Scientist: The target is a bacterial T6SS immunity protein Tdi1 C-terminal domain-containing protein: MSLTWNELTIRFDHIEREKLVEDWQWLVGSALPILITSVGDAFLQTASGEIYWLITGSGEFEKVADSYEDFQSKLQDNELVNEWFLIPVVAQLKELGVNLVDGKLYGFKQLPVLGGAYEPENYELSDIEVYFAMSGQINLKIKDIPDGTQVNFTITD

The starting minibinder, our first parent, is: MSFDSQDDFYDELARRNPELYARVRASNEAARRDSGALPVSFGRESIERLFELASRAPPEEHFESNLRLALRPLIGTYVVRRPS

In silico complex, binder last:
Amino acid sequence: MSLTWNELTIRFDHIEREKLVEDWQWLVGSALPILITSVGDAFLQTASGEIYWLITGSGEFEKVADSYEDFQSKLQDNELVNEWFLIPVVAQLKELGVNLVDGKLYGFKQLPVLGGAYEPENYELSDIEVYFAMSGQINLKIKDIPDGTQVNFTITD
Amino acid sequence: MSFDSQDDFYDELARRNPELYARVRASNEAARRDSGALPVSFGRESIERLFELASRAPPEEHFESNLRLALRPLIGTYVVRRPS
């Protein structure tokens, strides 16, 4: 089975870039998305041109390239692409017949930061904007809560 | 969409996705009794944001699933897992 860039990336030109990551602003600041992965992560570019990887499952924001050109060069590295795009997981989802449709990505049923696994069974087709908003809000609410803490989410005024 | 109170949110949720409403309501009540888990608050602004996004998804048949995606974390108890 061979995966294409159409299967590893999500088109988002119908969504304003600032709005797509609005619920992540607390972490990513003014950086803007340049690429969305099919598993619900993003690569963002800072004002200085650096590229960061937003890992939505765990709320991490890691520098991966010094410039867009450096990032493009690194996209030729099969090991990095395998890691960044979770190729084994995407391949497994396709094998199970879970195929991307317009406006959707492979989103977590339960975020890894809440104990969910990076396993095909923990993914489902998810609306792009809803997934980024929900994952951003959750990670914000728990950003200072230590590993191993048992939590539940409640609604307050 | 803007809610004037927590009751307004629950009324709208019950109207739009009654099964999800029942689960969220039950989980929130159970959380109030659970002395072993740390309650993490969603403020009104956060809920309004998520509800608004879920409600804008055309076609309308996706509204219930989008709302489930947005609000599912309000159901149950979790253990926070940090990368090493």
């Amino acid at each position: 089975m061979s995966l294409t860039w159409n299967e590893l990336t999500i088109r988002f030109d119908h969504i304003e870039r600032e709005k797509l990551v609005e619920d992540w602003q607390w972490l990513v600041g003014s950086a803007l998305p340049i690429l969305i992965t099919s598993v619900g992560d993003a690569f963002l570019q800072t004002a200085s041109g650096e590229i960061y990887w937003l890992i939505t499952g765990s709320g991490e924001f890691e520098k991966v390239a010094d410039s867009y050109e450096d990032f493009q060069s690194k996209l030729q590295d099969n090991e990095l692409v395998n890691e960044w795009f979770l190729i084994p997981v995407v391949a497994q989802l396709k094998e199970l017949g879970v195929n991307l449709v317009d406006g959707k990505l492979y989103g977590f049923k339960q975020l890894p930061v809440l104990g969910g696994a990076y396993e095909p069974e923990n993914y489902e087709l998810s609306d792009i904007e809803v997934y980024f908003a929900m994952s951003g809000q959750i990670n914000l609410k728990i950003k200072d809560i230590p590993d191993g803490t048992q939590v539940n989410f409640t609604i307050t005024d | 969409m803007s809610f004037d109170s927590q009751d307004d949110f629950y009324d709208e949720l019950a109207r739009r996705n009654p099964e999800l409403y029942a689960r969220v309501r039950a989980s929130n009540e159970a959380a109030r009794r659970d002395s072993g888990a740390l309650p993490v608050s969603f403020g009104r602004e956060s809920i309004e944001r998520l509800f608004e996004l879920a409600s804008r998804a055309p076609p309308e048949e996706h509204f219930e699933s989008n709302l489930r995606l947005a609000l599912r974390p309000l159901i149950g108890t979790y253990v926070v897992r940090r990368p090493s």

Where do they meet?

Colleague: The binder's two strands flank the target's G148–T156 strand, and its helices cover the surface around V130, M134 and I138. Residues numbered above 100 always belong to the target. All structures and binding outcomes here are predicted from models, not measured.

Scientist: What does the first step, Q6N+R56K+Y78P, do?

Colleague: It is predicted to bind more weakly. The binder's Y78 lies against Q110, L114 and F153 and pairs with the V151 backbone. Proline, lacking a backbone NH, loses all of this and touches Q150 instead. N6 also leaves I155, so either loss may matter.

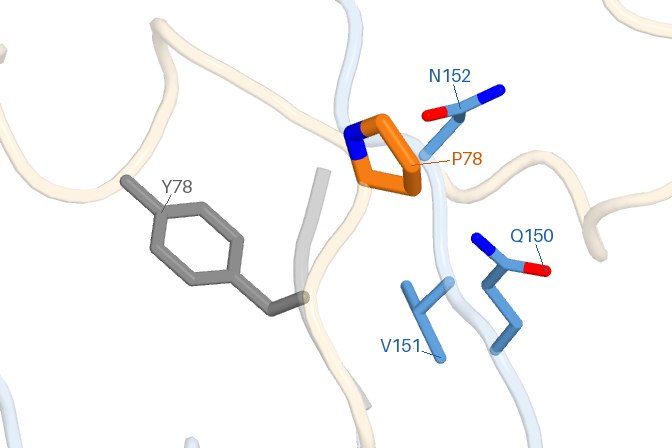
Y78P near target Q150, V151 and N152, with the old binder laid onto the new pose (old side chain gray, new orange, target blue). Each close-up shows one of several predicted models, with close polar atoms joined by dashes; the text counts only contacts that most of the models share.

Scientist: And A70F+R82Q?

Colleague: The modelled interface deteriorates. In the binder's tail, R82 hydrogen-bonds to the backbone of I142, K143 and I145. The shorter, neutral glutamine loses K143, which F70's contact with M134 apparently does not offset.

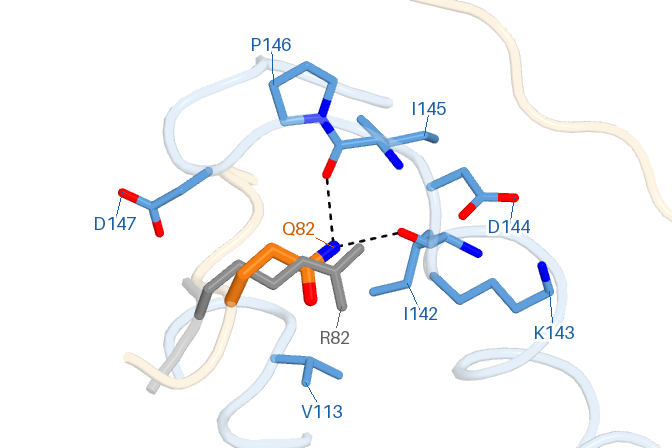
R82Q beside target I142, K143, I145 and D147.

Scientist: What about V24M+V40S+P73W?

Colleague: That is expected to be a much weaker binder. Serine keeps the binder's strand pairing at 40 but loses V151. In helix 4, tryptophan reaches beyond proline's M134 and I138 to F108–L111, while the binder's L69 loses V130 and Y131. The bulk may disturb the helix's fit.

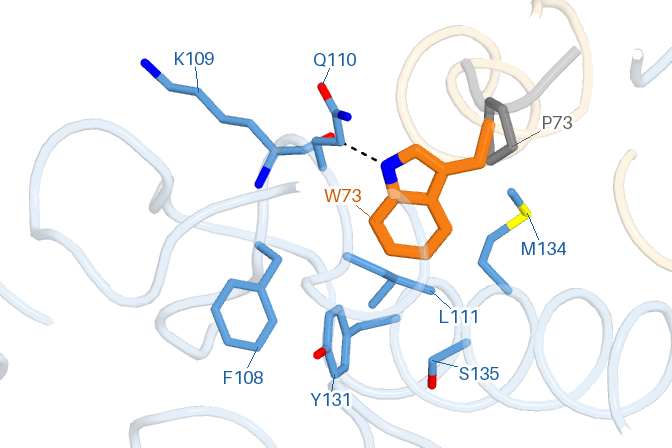
P73W among target F108–L111, Y131 and M134.

Scientist: How does A70G+Y78R fare?

Colleague: The modelled interface deteriorates sharply. R78 bonds to the G148 backbone but abandons tyrosine's partly nonpolar site and the V151 pairing. Glycine may also loosen helix 4.

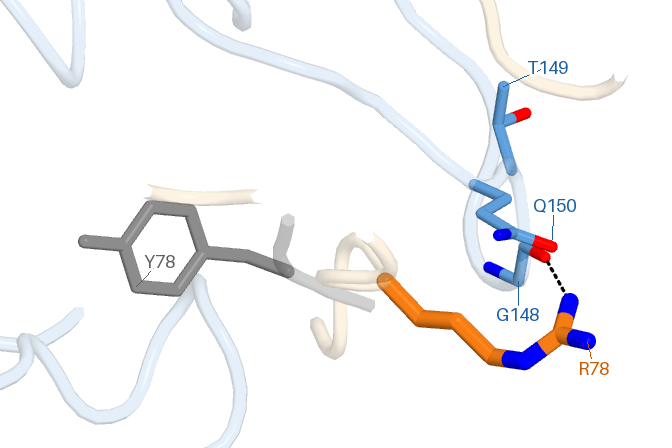
Y78R near target G148–Q150, with the old binder laid onto the new pose.

Scientist: And V40Y+R72W?

Colleague: Binding is predicted to be weaker. Y40 stays paired but trades K141 for I145. W72 finds nonpolar partners, including L111 and L114, yet gives up arginine's E124 salt bridge and K109 backbone bond. The extra bulk seemingly does not repay those losses.

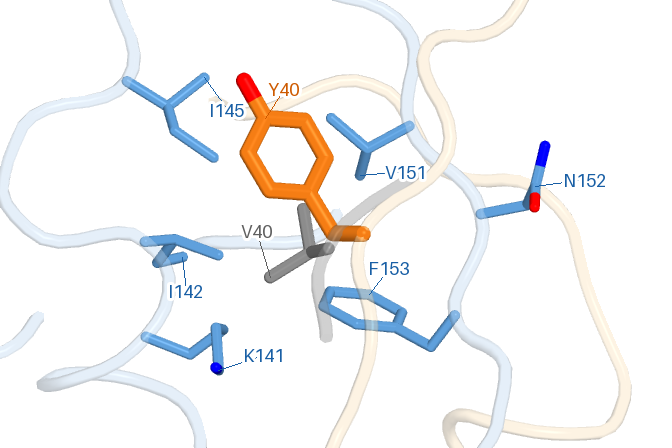
V40Y beside target K141, I145, V151 and F153.

Scientist: What happens with A37I+R49Q+L50I?

Colleague: It is expected to be a weaker binder. In helix 3, R49 forms salt bridges with the target's E22 and D23. Glutamine hydrogen-bonds to the target's D23 and Q137 but lacks the matching charge. I50 loses A133, while I37 adds N152.

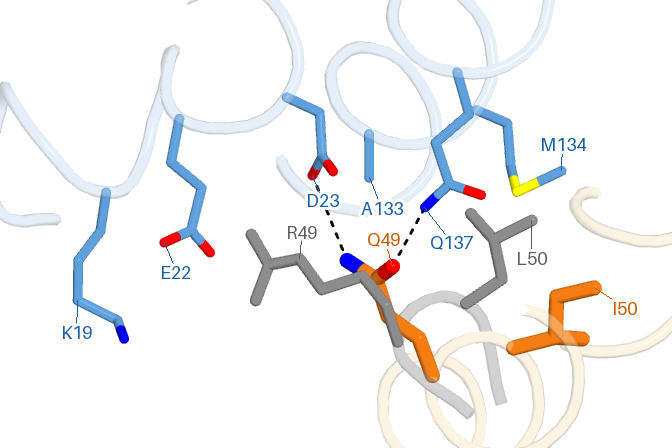
R49Q+L50I facing target E22, D23, A133, M134 and Q137.

Scientist: And L69M+Y78N?

Colleague: The modelled interface deteriorates. M69 exchanges Y131 for D127. N78 keeps the V151 pairing and tyrosine's neighbours, even hydrogen-bonding to Q110, but a small amide probably covers L114 and F153 less well than a ring.

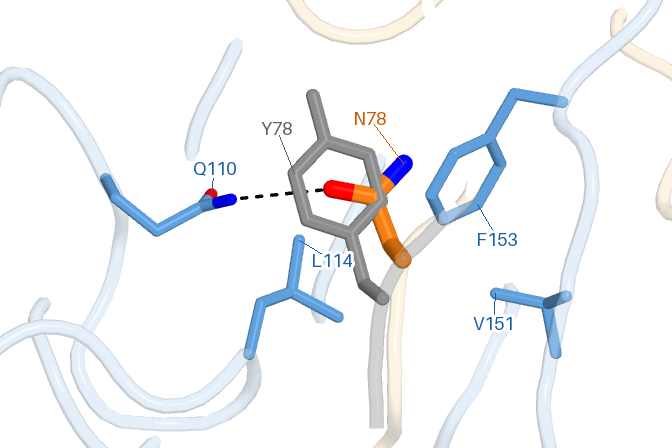
Y78N with target Q110, L114, V151 and F153.

Scientist: What does L53M+A70F+R82I give?

Colleague: Weaker predicted binding. M53 settles against E129, V130 and A133, and F70 only grazes the target. Isoleucine's side chain cannot donate hydrogen bonds, so R82's network gives way to a contact with G148. Both R82 replacements come with A70F, however, so their effects cannot be separated from it.

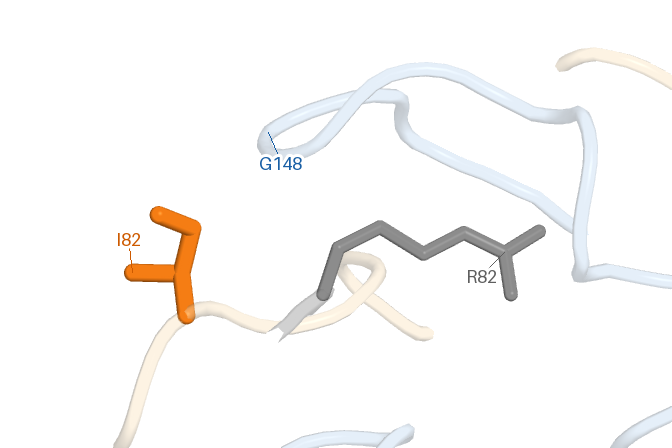
R82I near target G148, with the old binder laid onto the new pose.

Scientist: And L69W+A70M?

Colleague: This is predicted to bind far more weakly. W69 keeps V130 and Y131 and adds hydrogen bonds to F108, E124 and S126, while M70 merely brushes M134. The binder's F42 loses I138. Crowding is possible, but the contacts do not explain so large a drop.

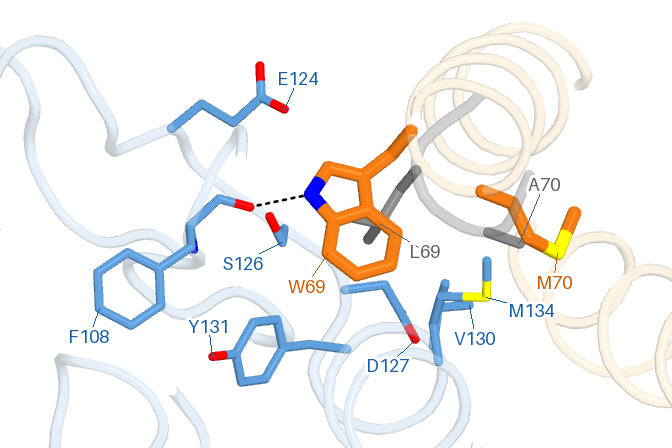
L69W+A70M beside target F108, E124, S126, V130, Y131 and M134.

Scientist: What about Q6K+P59D?

Colleague: The modelled interface improves, and this becomes the parent. In helix 1, K6 loses glutamine's hydrogen bond to I155 but still rests against it, and adds contact and a backbone bond with D157. Positive charge plausibly suits this acidic chain end. D59 has no lasting target contact, though an indirect contribution is possible.

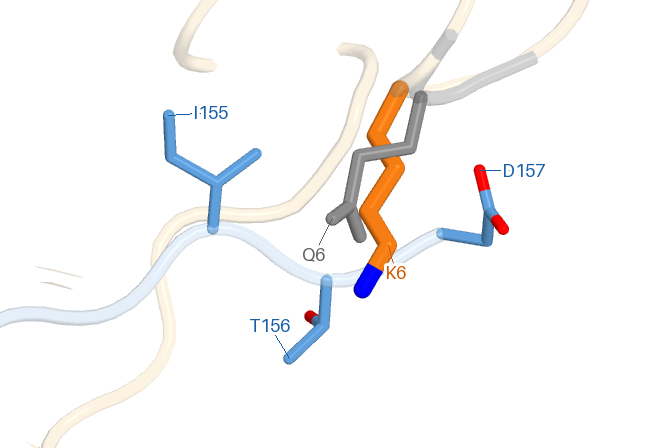
Q6K beside target I155, T156 and D157.

Scientist: From that parent, S5A+R56N+L69A?

Colleague: It is expected to be a weaker binder. N56 loses the salt bridge that R56 makes with E129 in this parent. A69 only skims the surface leucine covers, and the binder's K6 slips off I155. Any of these could contribute.

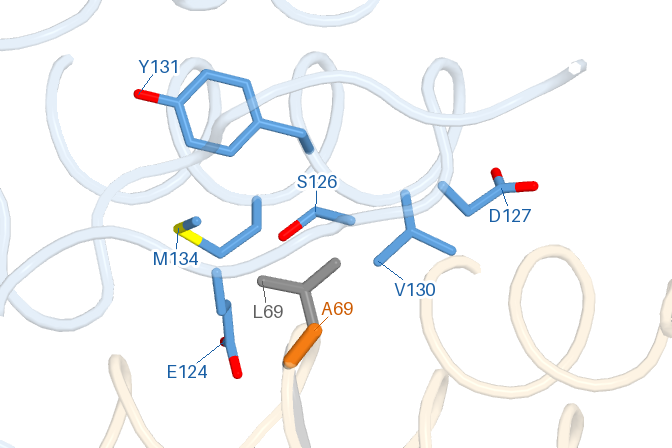
L69A near target S126, V130 and Y131.

Scientist: And N28Q+F42M+R44L?

Colleague: It is predicted to bind more tightly and becomes the parent. Q28, in helix 2, adds a hydrogen bond to the F153 backbone. M42 stays paired but loses I138. Where R44 only brushes T156, L44 bonds to it backbone to backbone and contacts D157, which may secure the end of the strand pairing.

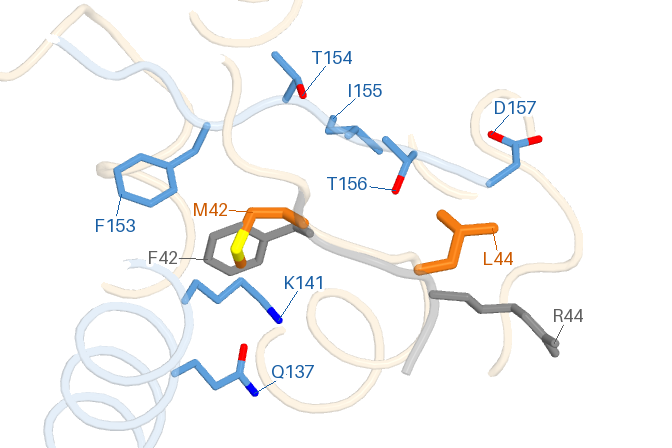
F42M+R44L along target K141 and F153–D157.

Scientist: What does Q28N+M42F+V79Y do?

Colleague: The modelled interface is about unchanged, so the parent stays. N28 drops the F153 bond, F42 regains I138, and Y79 contacts Q150 instead of G148. Reversing those two earlier mutations at little cost points to R44L as the useful one, unless V79Y compensates.

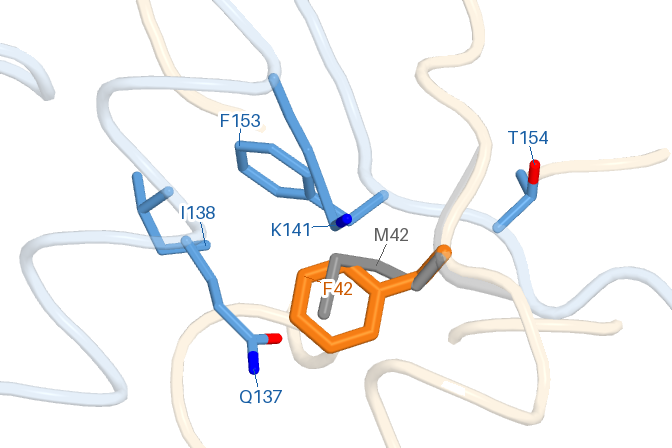
M42F beside target I138, K141 and F153.

Scientist: And D34I+P73V?

Colleague: It is predicted to bind about as tightly, and neither mutation is kept. V73 retains I138 and swaps M134 for F153, suggesting that another compact nonpolar residue fits here. The binder's loop position 34 has little target contact either way.

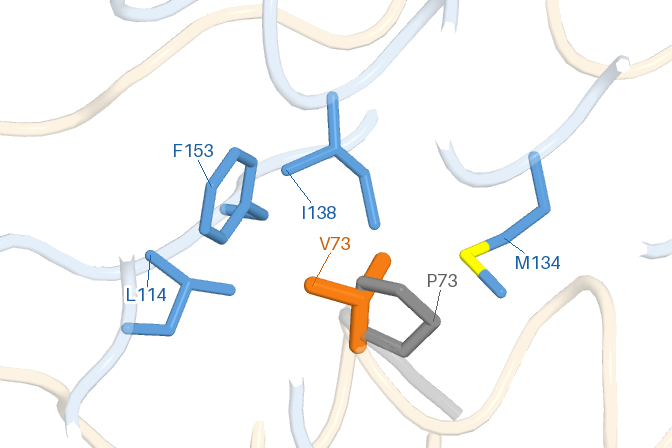
P73V near target M134, I138 and F153.

Scientist: What about L69N+R81Q?

Colleague: Predicted binding is essentially the same, so the parent remains. N69 replaces leucine's packing with a hydrogen bond to S126, so leucine seems dispensable. Q81 keeps the backbone bond to V113, which needs no arginine side chain.

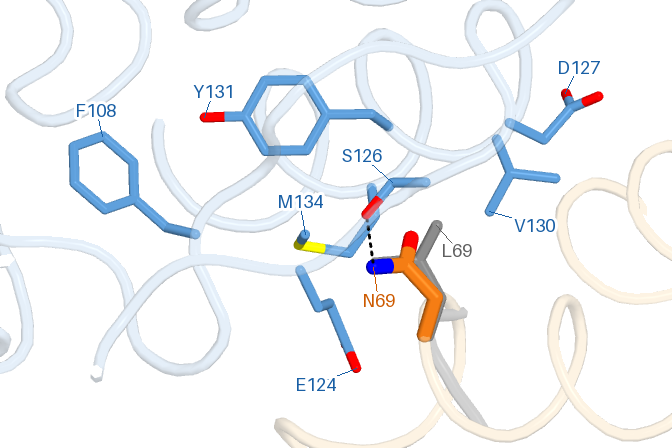
L69N near target S126, V130 and Y131.

Scientist: Which design is best overall?

Colleague: The one carrying Q6K+N28Q+F42M+R44L+P59D. Its modelled interface is confident, and it is expected to be a much stronger binder than the start: MSFDSKDDFYDELARRNPELYARVRASQEAARRDSGALPVSMGLESIERLFELASRAPDEEHFESNLRLALRPLIGTYVVRRPS

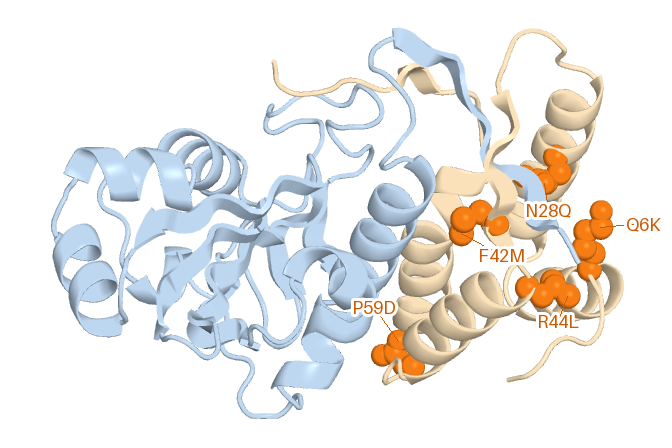
The final complex, target pale blue and binder pale orange, with side chains that differ from the start as orange spheres.

Scientist: So what does this target want from a binder?

Colleague: The predictions favor backbone pairing along both sides of its G148–T156 strand, through binder positions 38, 40, 42, 44, 78 and 80. On the binder, they favor valine at 40, tyrosine at 78, phenylalanine or methionine at 42, and a compact nonpolar residue at 73. Lysine at 6 and leucine at 44 appear to suit the target's chain end. Arginines at 49, 56 and 72 meet target acids, while the one at 82 holds backbone carbonyls.

Since every step combines mutations, these preferences are inferences. The predictions discourage removing those arginines, replacing Y78 or A70, and putting tryptophan at 69, 72 or 73, even where it adds contacts.